# Shaping a minibinder against a PemK/MazF family toxin

The target is a type II toxin-antitoxin system PemK/MazF family toxin from Alphaproteobacteria.

Target sequence: MPTSEPAIRQWDVVVLPFPYADRLAEKRRPAVVVSKADLAHDHGIVWVAMITSTMNAGWSCDIPLADGPETGLTAPSVIRPWKLATVDVGRIVRIAGRIRRDEAAKLSEALASVI

Starting binder: MPSFLDELYEAFRRELRRFLEEDPEAGAWAEDAPDAFSRDGDVIFIDLAAVKSAKSRRVREFLLRFLRRYIFRRILQ

Computed backbone of the complex, before any changes:
Amino acid sequence: MPTSEPAIRQWDVVVLPFPYADRLAEKRRPAVVVSKADLAHDHGIVWVAMITSTMNAGWSCDIPLADGPETGLTAPSVIRPWKLATVDVGRIVRIAGRIRRDEAAKLSEALASVI
Amino acid sequence: MPSFLDELYEAFRRELRRFLEEDPEAGAWAEDAPDAFSRDGDVIFIDLAAVKSAKSRRVREFLLRFLRRYIFRRILQ
């Protein structure tokens, strides 16, 4: 019997639906898990930082994601550290990959600088 | 059946209500940061740009205190 989906880890790239303002439909979007794995395990939720395409980049805090297969993304993308969401783990459609260590360090620093 | 998300959002509403009742700068809330912590369906959005751009120091301090207590302790620690 196959095991359940792998445990969600900090720094995973995940895909999940997000609501649009003024629309009834949701779109599937990538995001980076920023919460420690204990949150998903203990409470069934994660905090994520939004990922958007480089075509939408322009925020000073945006962190470019390296090209390559590690994230599982097919388009050039940035992490937007100041756009966070709290979601139930059940909204996650799939784990697409992970961000790199240097990207994770920049993201962690960006979040720490706000508090 | 309250979810963790429901309870988190209700905690925010409760803390905001206290802030608005007790703080002379409460009128600044609607101008400064109404979207800093918002809910749409079963997603809670947190806009840190709205927090950092809030003109009222007291609104910004309220938001950071809430986020630190209820969210960032569970993310960065």

All structures and outcomes here are computed predictions, not laboratory measurements.

## The central strand and its flanking helices

Round 1 combines L5P, I44V and I46V, and predicted affinity falls sharply. In the binder's second strand, both valines keep their backbone hydrogen bonds, V44 to target T86 and V46 to target L84. In helix 1, the proline touches target V87 where leucine touched T86, and binder D47 loses its salt bridge to target K83. Proline can distort a helix, but the three effects cannot be separated here.

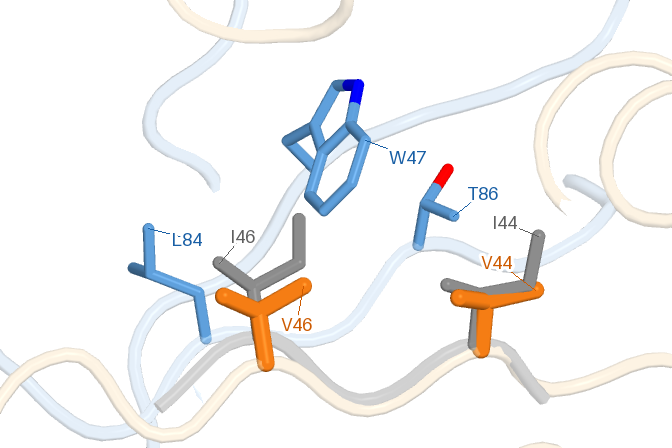
I44V and I46V beside target W47, L84 and T86, with old side chains in gray, new ones in orange and target residues in blue. The close-ups each come from a single predicted structure, whose polar contacts are dashed; a bond that most other predictions lack is treated as absent in the text.

Round 2 tries F4I, D47W and F72K, and the design ranks far below the incumbent, which is still the starting binder. The smaller I4 loses target H43. Tryptophan at strand position 47 reaches target W59 and W82 but cannot form the salt bridge to K83. In helix 4, K72 gains a hydrogen bond to the backbone of target I115. The new contacts evidently do not make up for what is disturbed.

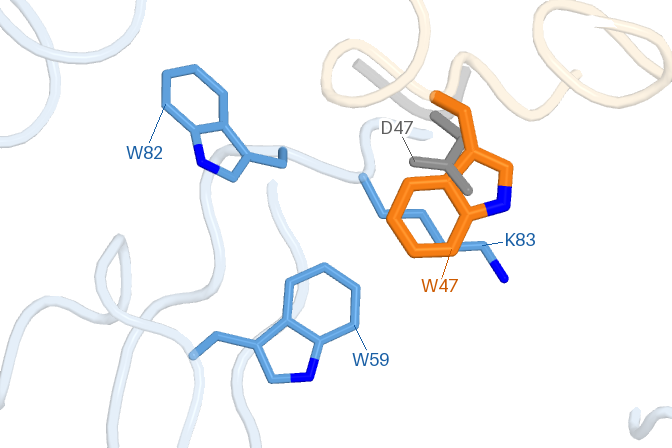
D47W with target W59, W82 and K83.

In round 3, K52R leaves predicted affinity about level, and the incumbent stays. Arginine in helix 3 lies against target W82 and V114, as lysine does. Both are long and positively charged, which may make them interchangeable here.

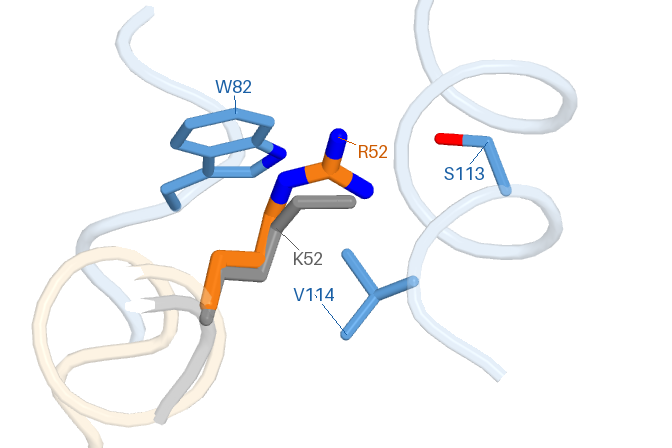
K52R with target W82, S113 and V114.

Round 4 makes I44V alone, and predicted affinity falls. The backbone bond to target T86 survives, while binder L5 and F45 add contacts with target V87 and A85. These contacts do not explain the decline.

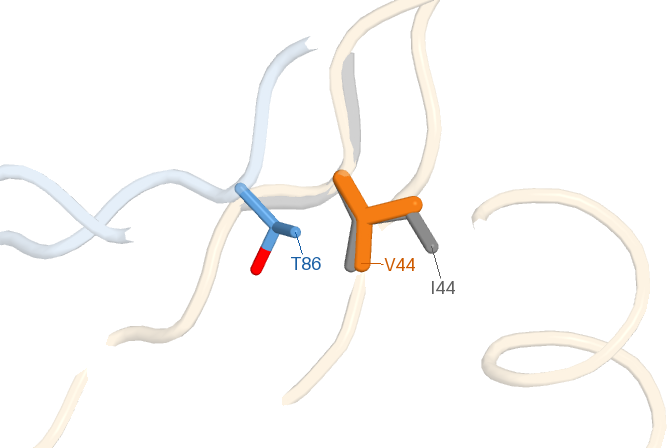
I44V next to target T86.

With F4I, L48I and L64Y, round 5 ranks much lower. Each new residue keeps its partners on the target: I4 has H43 and I45, I48 has W82, L84 and V114, and Y64 has V114. Elsewhere, binder I46, R74 and L76 lose contact with target L84, W47 and A112, respectively. The altered shapes may unsettle the wider fit, though no single substitution can be blamed.

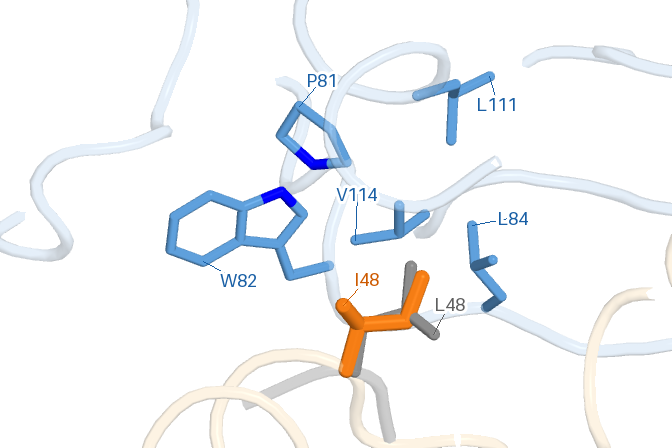
L48I among target P81, W82, L84, L111 and V114.

## The strand pairing and the W82 patch

Round 6 introduces V43S, A49G and I71V. Predicted affinity rises, and all three pass into the new incumbent. Serine gives up valine's contacts with target F18, P19, V87 and R91 and instead hydrogen-bonds to the backbone of T86. Its neighbor I44 adds another bond to T86 and reaches target W47. In helix 3, G49 leaves target W59 and only grazes W82, while V71 in helix 4 stays against W47. Tighter strand pairing is a plausible reason, but the gain belongs to the set.

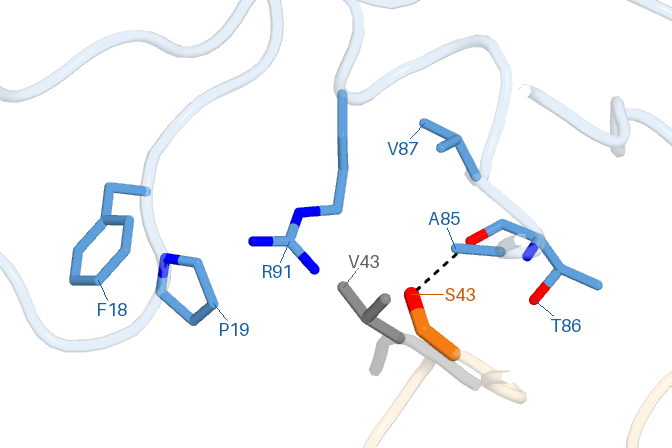
V43S with target F18, P19, A85, T86, V87 and R91.

K52E, in round 7, ranks lower than this incumbent. Glutamate still touches target W82 but no longer reaches V114. Since lysine and arginine both serve, the position seems to need length, positive charge or both.

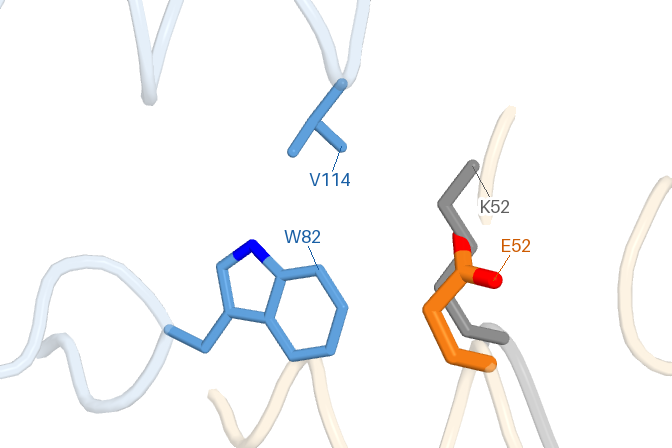
K52E beside target W82 and V114.

Round 8 tests I46V alone, and the design ranks higher, becoming the incumbent. Like isoleucine, valine touches target W47 and pairs its backbone with L84, so the contacts offer no explanation; perhaps the smaller side chain fits more easily. The same substitution appears in round 1, a reminder that a group's outcome says little about each member.

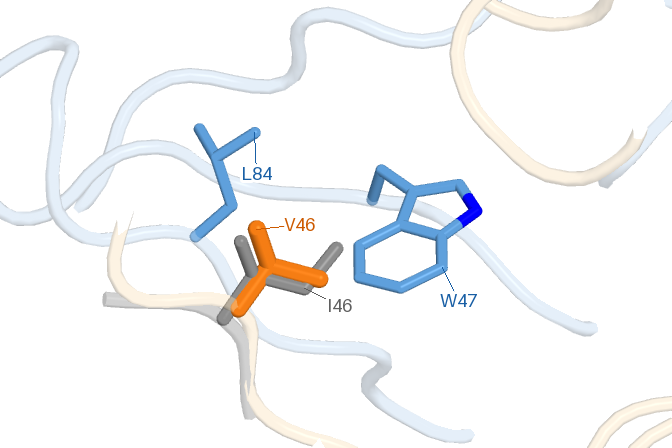
I46V with target W47 and L84.

## Helix 4 and the target's C-terminus

Round 9 groups I44V, L64Q and R74H, and predicted affinity holds roughly steady, so none is kept. V44 retains its contacts with target W47 and T86, and H74 retains arginine's with K36 and L39. Q64 adds a hydrogen bond to the backbone of target V114, while binder K52 loses touch with that residue. Gains and losses may cancel.

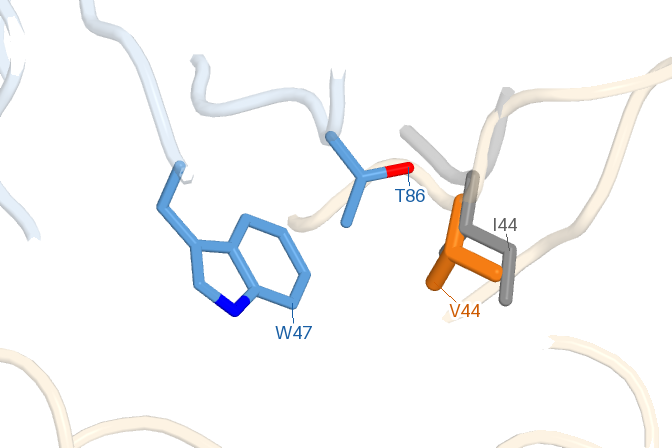
I44V with target W47 and T86.

Predicted affinity falls with R74E in round 10. Glutamate preserves the backbone bond to target K36 and the contact with L39, but neighboring binder I75 loses target S35. Arginine has no salt bridge to lose here, so the contacts do not establish charge as the cause.

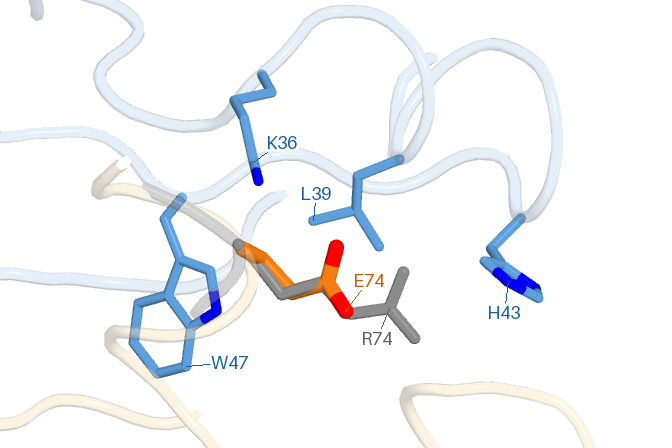
R74E near target K36, L39, H43 and W47.

Round 11 isolates L64Q, which ranks below the incumbent. Glutamine again bonds to the backbone of target V114 and stays against I115, while binder L76 loses target L111. An amide is costly to strip of water, and one hydrogen bond may not repay that beside these hydrophobic residues.

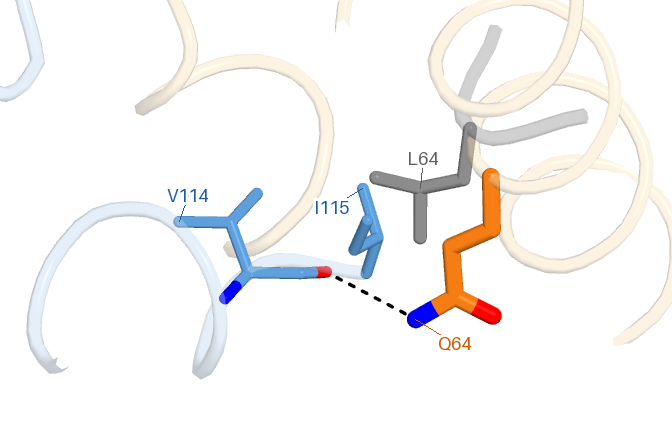
L64Q beside target V114 and I115.

Round 12 takes R74H by itself, and predicted affinity drops. Its contacts with target K36 and L39 persist, and the only loss is distant, between binder L5 and target I45, leaving the cause unclear. Each substitution from round 9 has now ranked lower alone (I44V on an earlier incumbent), although together they are neutral. Their effects do not appear simply to add.

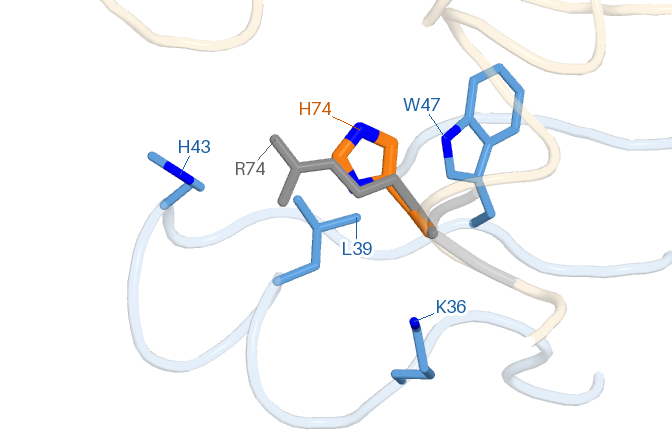
R74H near target K36, L39, H43 and W47.

In round 13, F72N brings a steep fall in predicted affinity. The incumbent's phenylalanine sits among target L84, L111 and I115. Asparagine keeps only I115, adding a hydrogen bond to its backbone, and binder R73 loses its bond to target K36. A small polar residue probably leaves this hydrophobic pocket underfilled.

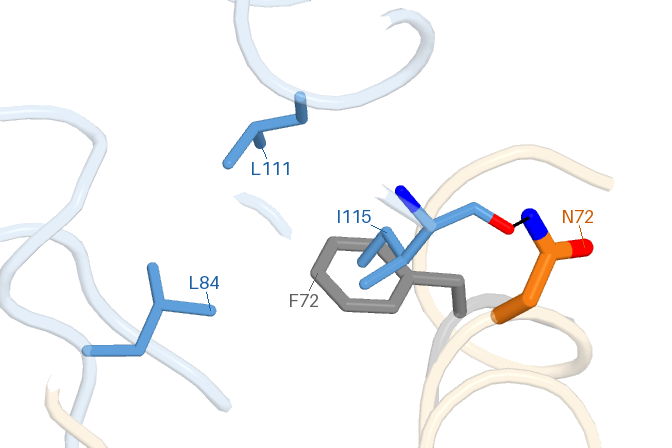
F72N with target L84, L111 and I115.

## Where the strand and helix 4 meet the target

Round 14 makes S43V, F72L and R74Y, and the design ranks lower. Valine regains target F18, P19, V87 and R91, but serine's bond to T86 goes, as does the extra one from binder I44. L72 merely brushes target L111 and I115, while Y74 keeps K36 and L39. Looser strand pairing and an emptier pocket could both contribute.

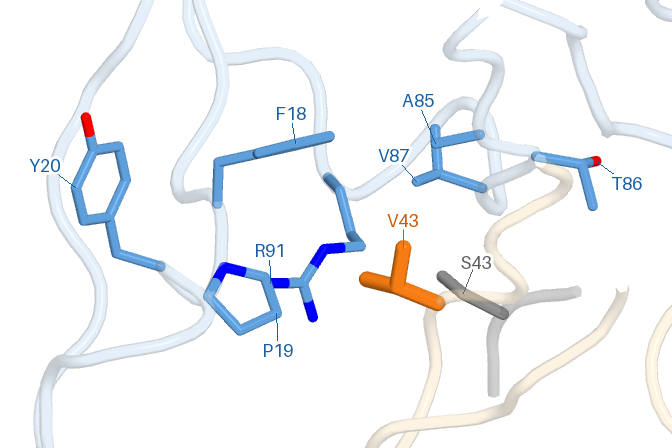
S43V with target F18, P19, Y20, A85, T86, V87 and R91.

For round 15 the substitutions are F45W, D47N and L64V, and predicted affinity falls a long way. The larger W45 keeps target A85 but trades Y20 for F18, M50 and K83. Neutral N47 loses the K83 salt bridge and makes only faint contact with target W59 and W82. V64 still touches target I115. As in rounds 1 and 2, a large decline accompanies loss of the salt bridge, though always alongside other changes.

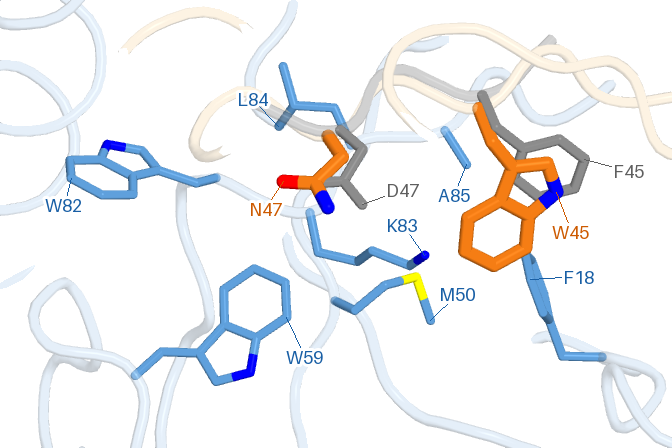
F45W and D47N among target F18, M50, W59, W82, K83, L84 and A85.

Round 16 brings in S43Y, G49M and I75Y, and ranks far lower. Y43 bonds to the backbone of target P17 instead of T86, and M49 rests against target W82. Y75 abandons isoleucine's target partners, Q10, V34, S35 and W47, for K36 and L39, while binder R73 and R74 lose their bonds to K36. This suggests that the added bulk displaces the end of helix 4.

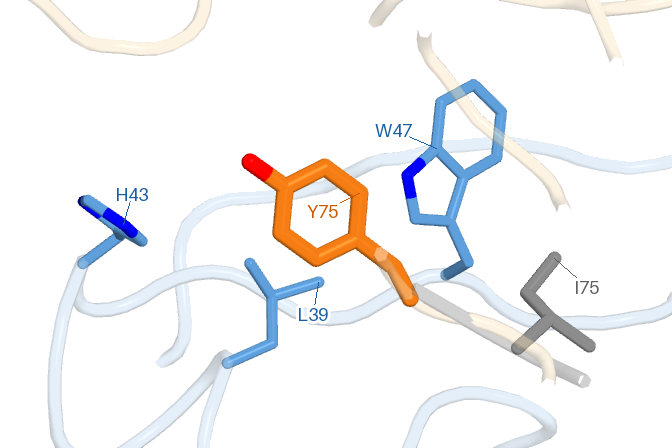
I75Y near target L39, H43 and W47, with the old binder laid onto the new pose.

## What this target wants

The best design is the incumbent from round 8, carrying V43S, I46V, A49G and I71V. It ranks far above the start, and its interface is predicted with confidence.

Final binder: MPSFLDELYEAFRRELRRFLEEDPEAGAWAEDAPDAFSRDGDSIFVDLGAVKSAKSRRVREFLLRFLRRYVFRRILQ

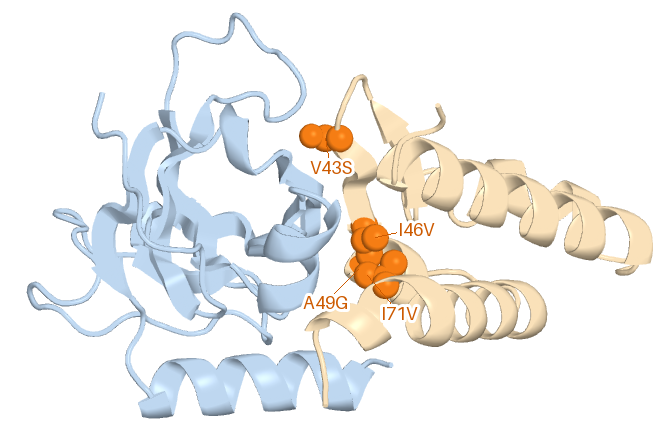
The final complex, with the target in pale blue, the binder in pale orange and side chains that differ from the start as orange spheres.

The predictions favor a binder whose backbone, at positions 44, 46 and 48, pairs with target T86, L84 and W82. Along this stretch they prefer isoleucine at 44 and valine at 46. Serine at 43, bonding to target T86, and aspartate at 47, facing target K83, also look useful, though neither is tested alone. The small G49 and V71 are likewise supported only as part of a group.

Around the strand, the models favor hydrophobic cover: F72 in the pocket of target L84, L111 and I115, L64 against I115, and I75 against V34 and W47. Binder F4 and L5 cover target L39, H43, I45 and T86. Position 52 suits lysine or arginine across target W82 and V114, and position 74 does best with arginine, for reasons the contacts leave open.

The predictions argue against glutamate at 52 or 74, and against trading hydrophobic contact at 64 or 72 for a lone hydrogen bond. On the weaker evidence of combined substitutions, they also disfavor proline at 5, removing the charge at 47, and bulkier residues at 43, 45, 49 and 75.